Biochemist: What surface does this 63-residue minibinder cover on its target, a bacterial nuclease A inhibitor-like protein?

Target sequence: MNGIDQLKKSSEGLLWISEANYPFEIFTWDNTDILTSALVLKRAGYPPDTPIEVQTLDQFFAPATTEEDWHNEAEKAQVKQYQALEQTLSDCLTDIQVYRLGSTTIDIYIAGKTAEGTVAGLSTKVVET

Starting binder: GVDEILIYLIFFIKRYFKGNRSFRFQALLLLQRVRRNPDDGDKREAMRELIYFIYYFFRRKLQ

Co-folded model of the target and the binder:
């Protein structure tokens, strides 16, 4: 539970940037043995034939954790916050995969295994029209 | 107006950079900085930065 508290603290105030910006929310799924795309679709309430894309943690966070010359000071501080969030996810969870559910309005599940062996992580939304 | 230009830039980003999530993230970040700026003078300067960013990125895409 200290890991989940760290995720909550590290993600507070951050929005993922897309055509509409959404915060991160904690999720935990009881009594799960195996993390798969099918599990994620089921727990998120999606039909099993929903389009789903899987990417690595680094692939998902790369845009947000890369400082650019034109960033202002607030944006540079956000890069550091995203870098810290990615590190906290890596510290608290194992076997992390990022699941992208649907199209256009995409539910994001950054999911991994806790020390107790349950599935947990962060969710957000991405709008790509 | 600035709002009309932003609509065209959003359409341009969606149309020409659909598969480039890194560029889209950064371009939308800049666009949102423009929208959120309360001072009209600063808003115009941020708009110029956004247009230059898109232009230089687009030039590199054409290589």
């Amino acid at each position: 539970m200290n890991g989940i508290d760290q995720l909550k603290k590290s993600s507070e105030g951050l929005l993922w940037i897309s055509e509409a910006n959404y915060p991160f929310e904690i999720f935990t799924w009881d009594n799960t043995d195996i993390l798969t795309s099918a599990l994620v679709l089921k727990r998120a309430g999606y039909p099993p034939d929903t389009p789903i894309e899987v990417q690595t943690l680094d692939q998902f966070f790369a845009p947000a954790t890369t400082e650019e010359d034109w960033h202002n000071e607030a944006e540079k501080a956000q890069v550091k916050q995203y870098q810290a969030l990615e590190q906290t996810l890596s510290d608290c969870l194992t076997d992390i995969q990022v699941y992208r559910l649907g199209s256009t309005t995409i539910d994001i599940y950054i999911a991994g295994k806790t020390a107790e062996g349950t599935v947990a992580g962060l969710s957000t939304k991405v709008v790509e029209t | 107006g600035v709002d009309e230009i932003l609509i065209y830039l959003i359409f341009f980003i969606k149309r020409y950079f659909k598969g480039n999530r890194s560029f889209r993230f950064q371009a939308l970040l800049l666009l949102q900085r423009v929208r959120r700026n309360p001072d009209d003078g600063d808003k115009r300067e941020a708009m110029r930065e956004l247009i230059y960013f898109i232009y230089y990125f687009f030039r590199r895409k054409l290589q």

Structural biologist: Mainly through its second helix, it covers the target's loop around W16 to N21, the region from P63 to E75, including W70, and a charged patch with E53, R100 and E128. All structures and binding outcomes here are computed, not measured.

Biochemist: Each round alters the template, the best binder so far. Its Q32, on helix 2, hydrogen-bonds to the target's N21 and S18 backbone. What happens to binding with Q32D?

Structural biologist: It is predicted to deteriorate. Aspartate makes no lasting contact, probably because it is too short to reach and cannot donate hydrogen bonds as glutamine does.

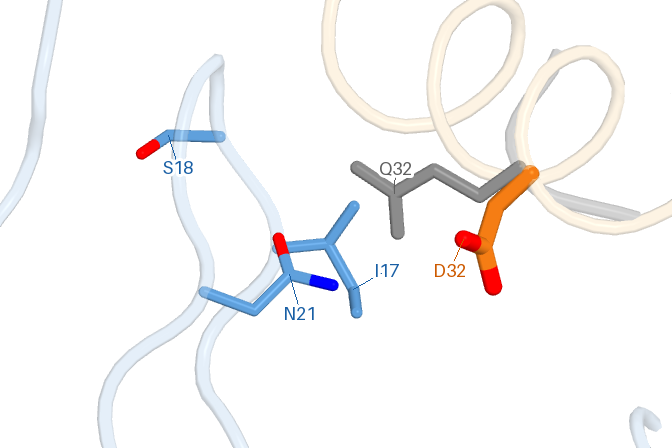
Q32D beside the target's I17, S18 and N21, with the old side chain gray, the new one orange and target residues blue. Dashes in these pictures mark polar contacts in a single prediction; the text counts only contacts that most of the models share.

Biochemist: The binder's I10, on helix 1, has no regular target contact. Is I10F likely to gain or lose affinity?

Structural biologist: Likely neither; predicted affinity holds. The ring rests against the target's E19, but a charged partner presumably offers it little.

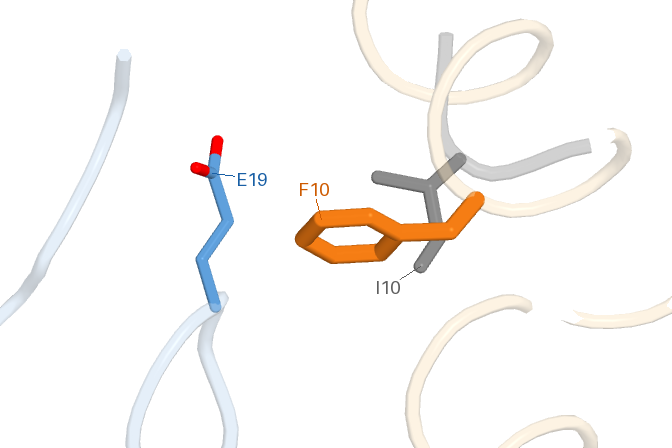
I10F beside the target's E19.

Biochemist: K14, on the same helix, touches the target's E19 and hydrogen-bonds to T129. Is K14N a weaker or stronger partner?

Structural biologist: Apparently neither, in the model. Asparagine hydrogen-bonds to E19 and T129, suggesting that a neutral polar group can stand in for lysine.

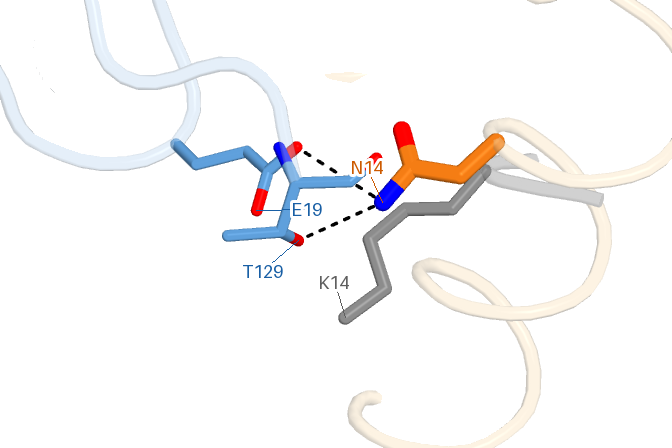
K14N with the target's E19 and T129.

Biochemist: On helix 2, L29 nestles against the target's I17, W70 and E75. What does L29V do?

Structural biologist: Predicted binding stays level. Valine keeps W70 and E75 but loses I17, and the binder's L28 and Q32 loosen their hold on the neighboring target loop. A smaller hydrophobic residue seems tolerable.

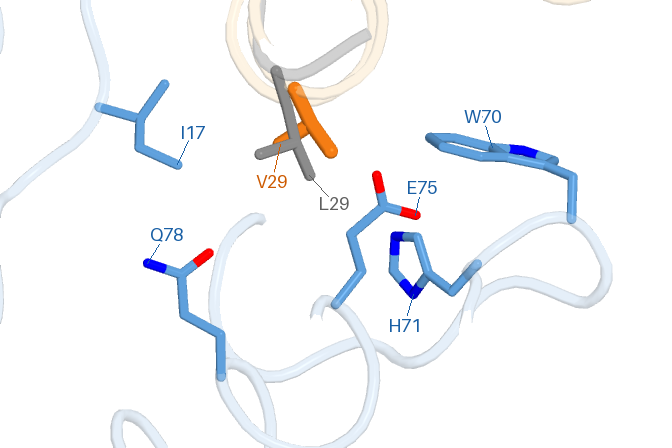
L29V with the target's I17, W70 and E75.

Biochemist: Assess L29Y, at that same site.

Structural biologist: It is expected to lose affinity, and the model cannot place the binder reliably. Since leucine and valine both fit, tyrosine may be too bulky.

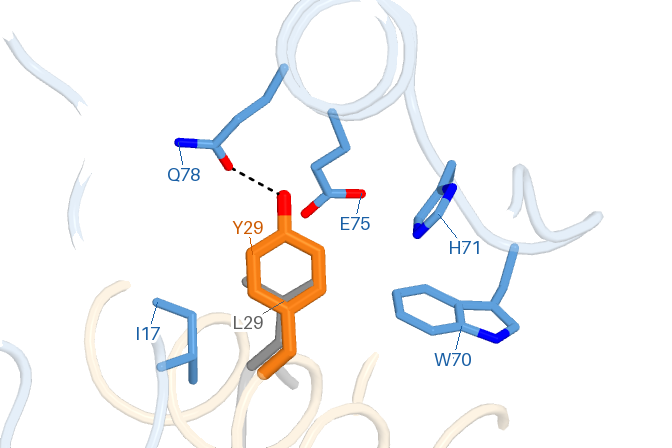
L29Y among the target's I17, W70 and E75.

Biochemist: The binder's Q26 lies against the target's W70 and hydrogen-bonds to H71 and the P63 backbone. Its R33 bonds to the W70 backbone and forms a salt bridge with E75. Is Q26V with R33N weaker or stronger?

Structural biologist: Much weaker, the prediction suggests, with no trustworthy docked arrangement. Losing polar links at both positions could explain it, but neither swap can be singled out.

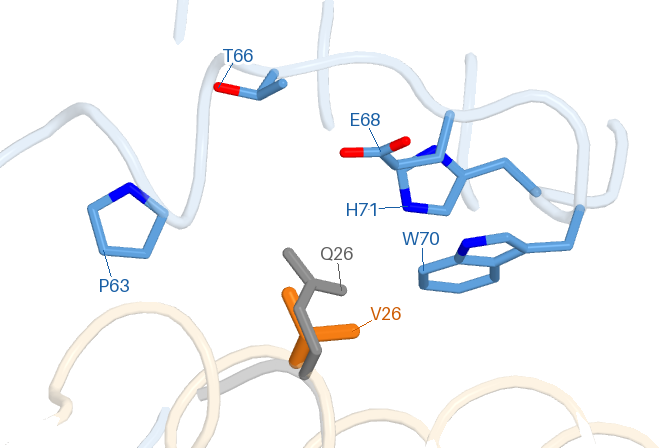
Q26V near the target's P63, W70 and H71.

Biochemist: R21, on helix 2, forms salt bridges with the target's E53 and E128 while lying against the like-charged R100. What happens with R21F?

Structural biologist: Modelled binding deteriorates. Phenylalanine still touches R100 but gives up the salt bridges, which probably outweighed any repulsion.

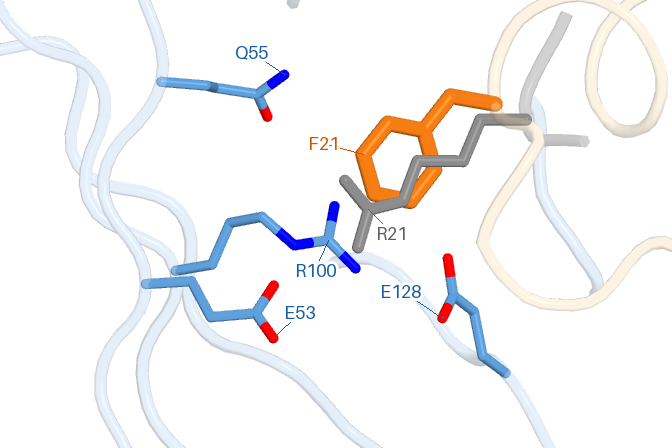
R21F with the target's E53, R100 and E128.

Biochemist: Back to the binder's Q26, beside the target's P63, W70 and H71. Would Q26I gain or lose affinity?

Structural biologist: Likely neither, by the prediction. Isoleucine touches only W70, and the binder's F53 slips off that ring. Glutamine's hydrogen bonds look dispensable, perhaps offset by hydrophobic packing.

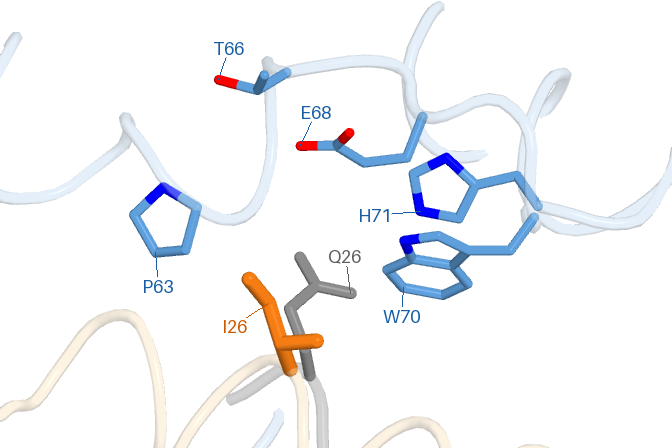
Q26I near the target's P63, W70 and H71.

Biochemist: The binder's L30 also leans on the target's W70. Is L30Y weaker or stronger?

Structural biologist: Apparently neither, as modelled. Tyrosine keeps the W70 contact while neighboring contacts shuffle, so there seems to be room for a ring but no reward.

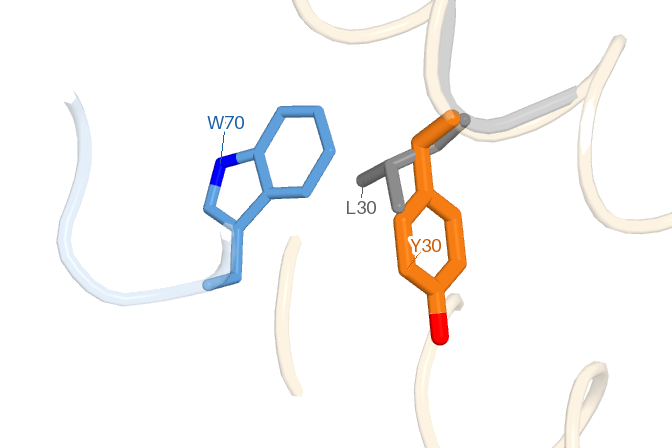
L30Y against the target's W70.

Biochemist: R24, on helix 2, forms a salt bridge with the target's E19. What follows from R24N?

Structural biologist: Computed binding stays about level, although asparagine has no lasting contact. That bridge may add little, as is common when water competes for the charges.

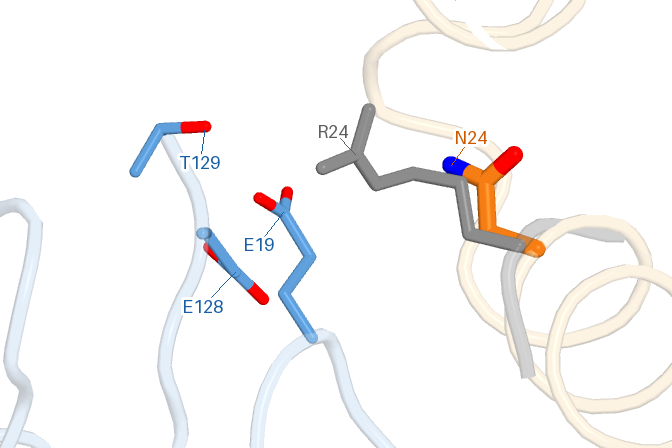
R24N near the target's E19.

Biochemist: The binder's L30 and, from helix 3, F53 both press on the target's W70. Assess L30E with F53E.

Structural biologist: A large loss of affinity is predicted, and no dependable complex emerges. Charges probably make poor cover for a tryptophan, particularly near the target's acidic E68 and E75. The swaps' separate shares are unknown.

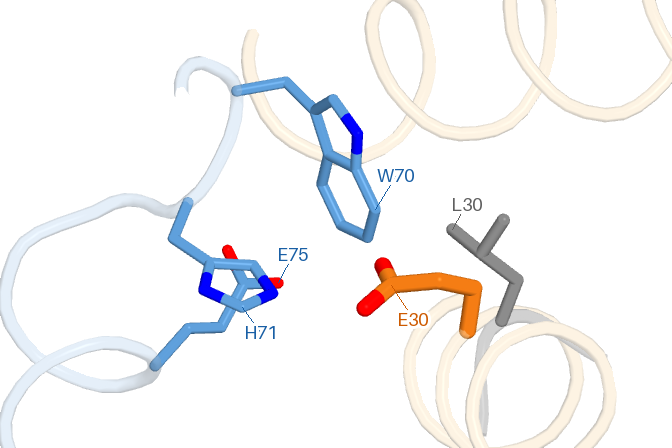
L30E near the target's W70, H71 and E75.

Biochemist: The template still has Q26, with its hydrogen bonds and its contact with the target's W70. Is Q26L weaker or stronger?

Structural biologist: Stronger, the model indicates, and it becomes the template. Leucine gives up the hydrogen bonds but lies against the target's E68 and W70. Isoleucine missed E68, so shape may matter, and leucine also suits a helix better. The binder's F25 now reaches the target's Y82, but it did so in several variants that gained nothing.

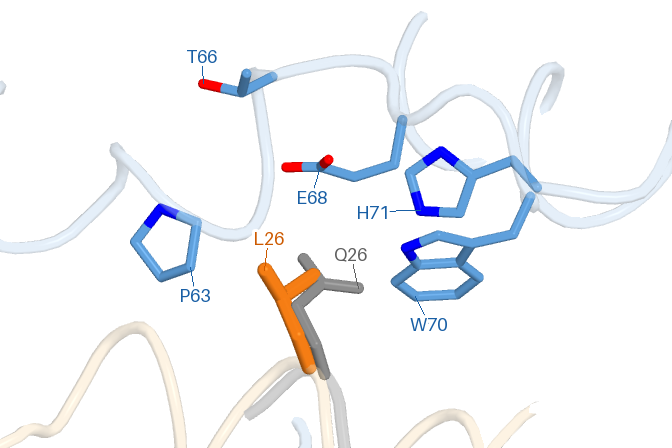
Q26L with the target's P63, E68, W70 and H71.

Biochemist: That F25 sits among the target's W16, I17, P63, A64 and Y82. What happens with F25V?

Structural biologist: Predicted binding deteriorates sharply, and the binder's placement becomes uncertain. Valine is probably too small to fill this hydrophobic pocket.

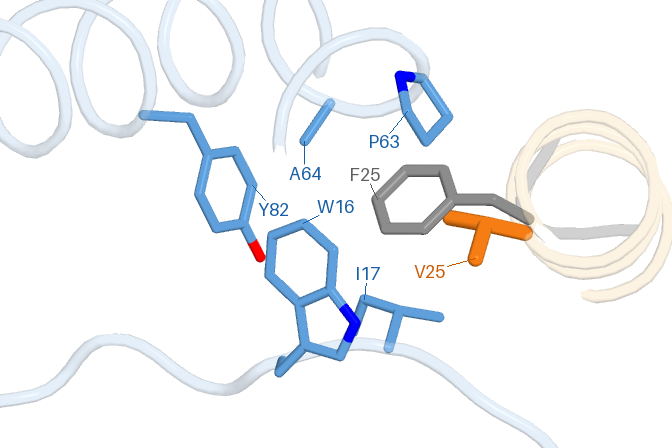
F25V among the target's W16, I17, P63, A64 and Y82.

Biochemist: The binder's L28 lies along the target's S18 and E19, while E49, on helix 3, only grazes W70. Does L28F with E49V gain or lose affinity?

Structural biologist: It is predicted to gain, and both swaps join the template. Phenylalanine keeps the same partners and valine settles against W70, although the binder's R21 loses its bridge to the target's E128. A broader face on the loop or less charge beside the tryptophan could help; the round cannot say which.

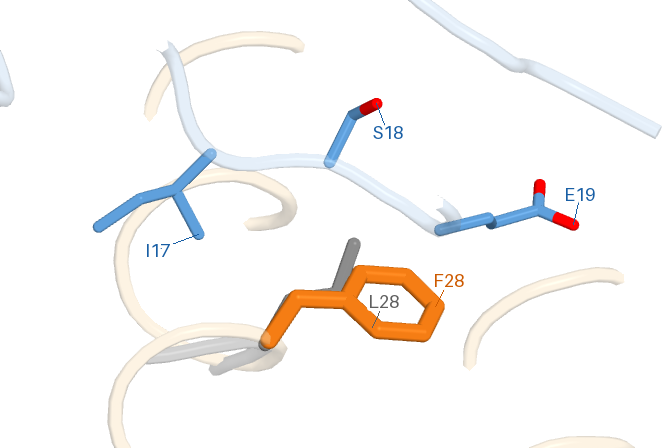
L28F beside the target's I17, S18 and E19.

Biochemist: The binder's F25 fills its pocket, and R33 meets the target's W70 backbone, N72 and E75. Is F25I with R33P weaker or stronger?

Structural biologist: Far weaker, it appears from the model, which finds no convincing fit. Isoleucine may underfill the pocket, while proline removes arginine's bonds and tends to break helices. Either could be responsible.

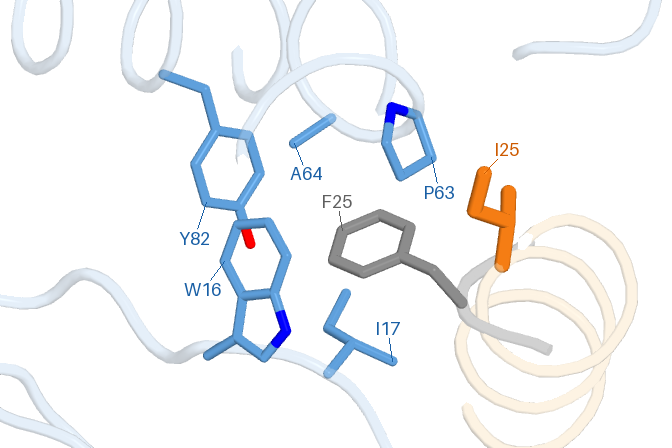
F25I, laid onto the earlier design's pose, with the target's W16, I17, P63, A64 and Y82.

Biochemist: In this template, K14 lies against the target's E19 and T129, with a salt bridge to the former and a hydrogen bond to the latter. What does K14Y do?

Structural biologist: Predicted binding falls steeply. Tyrosine only hydrogen-bonds to E19. The binder's L29 also loses the target's I17, though R21 regains E128. Asparagine kept T129 and was tolerated in an earlier template, so losing T129 or adding bulk is a likelier cause than losing charge.

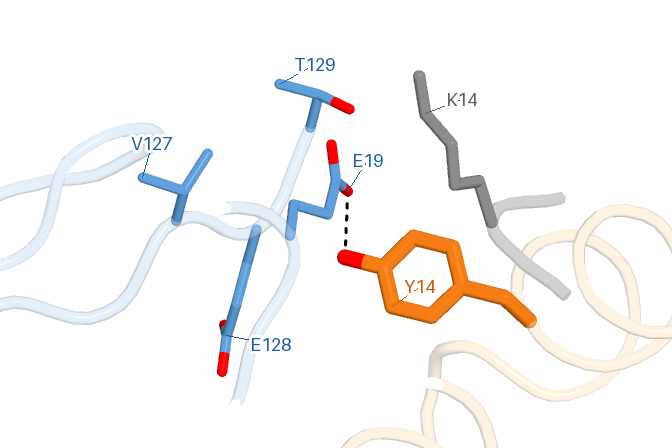
K14Y with the target's E19 and T129.

Biochemist: D3, on helix 1, has no regular contact with the target. Assess D3E.

Structural biologist: It is predicted to gain affinity and becomes the template. Glutamate makes no lasting contact either, so the interface does not explain this. It might steady the helix, but that is conjecture.

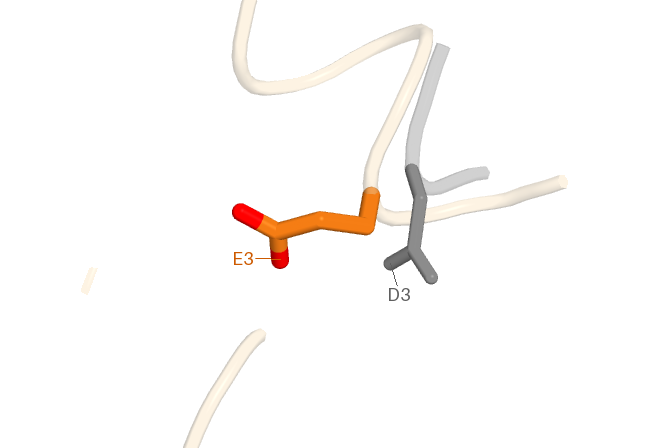
D3E, with no target residue close enough to be drawn.

Biochemist: Which design comes out best overall?

Structural biologist: The one carrying D3E, Q26L, L28F and E49V. It is predicted to bind far better than the start, with a confidently modelled interface.

Final binder: GVEEILIYLIFFIKRYFKGNRSFRFLAFLLLQRVRRNPDDGDKREAMRVLIYFIYYFFRRKLQ

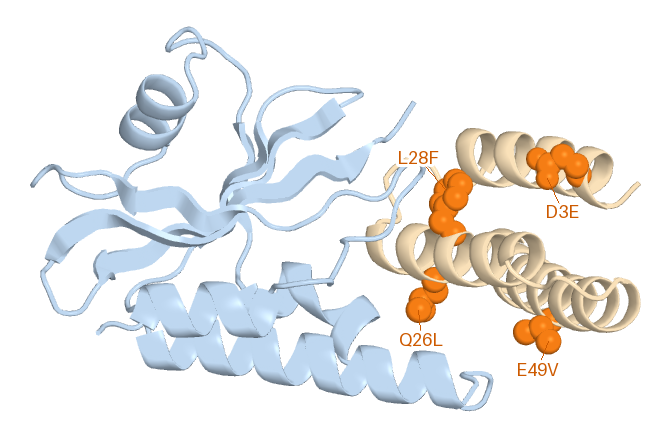
The final complex, with the target pale blue, the binder pale orange and the changed side chains as orange spheres.

Biochemist: So what does this target want from a binder?

Structural biologist: The predictions favor a helix with phenylalanine at binder position 25, filling the pocket formed by the target's W16, I17, P63, A64 and Y82. They favor hydrophobic cover for the target's W70: leucine at binder position 26, a modest aliphatic residue at 29, and uncharged, largely nonpolar side chains at 30 and 53. The binder's V49 and F28 are supported only as a pair.

Around that core, they favor keeping the binder's R21 for the target's E53, Q32 for S18 and N21, and a polar residue at 14 that reaches T129. The binder's R33, paired with the target's E75, is probably worth keeping, though it was never changed alone. Binder positions 10 and 24 look more forgiving. The predictions argue against shrinking 25, placing aspartate at 32, putting aromatic rings at 14, 21 or 29, or surrounding the target's W70 with acidic side chains.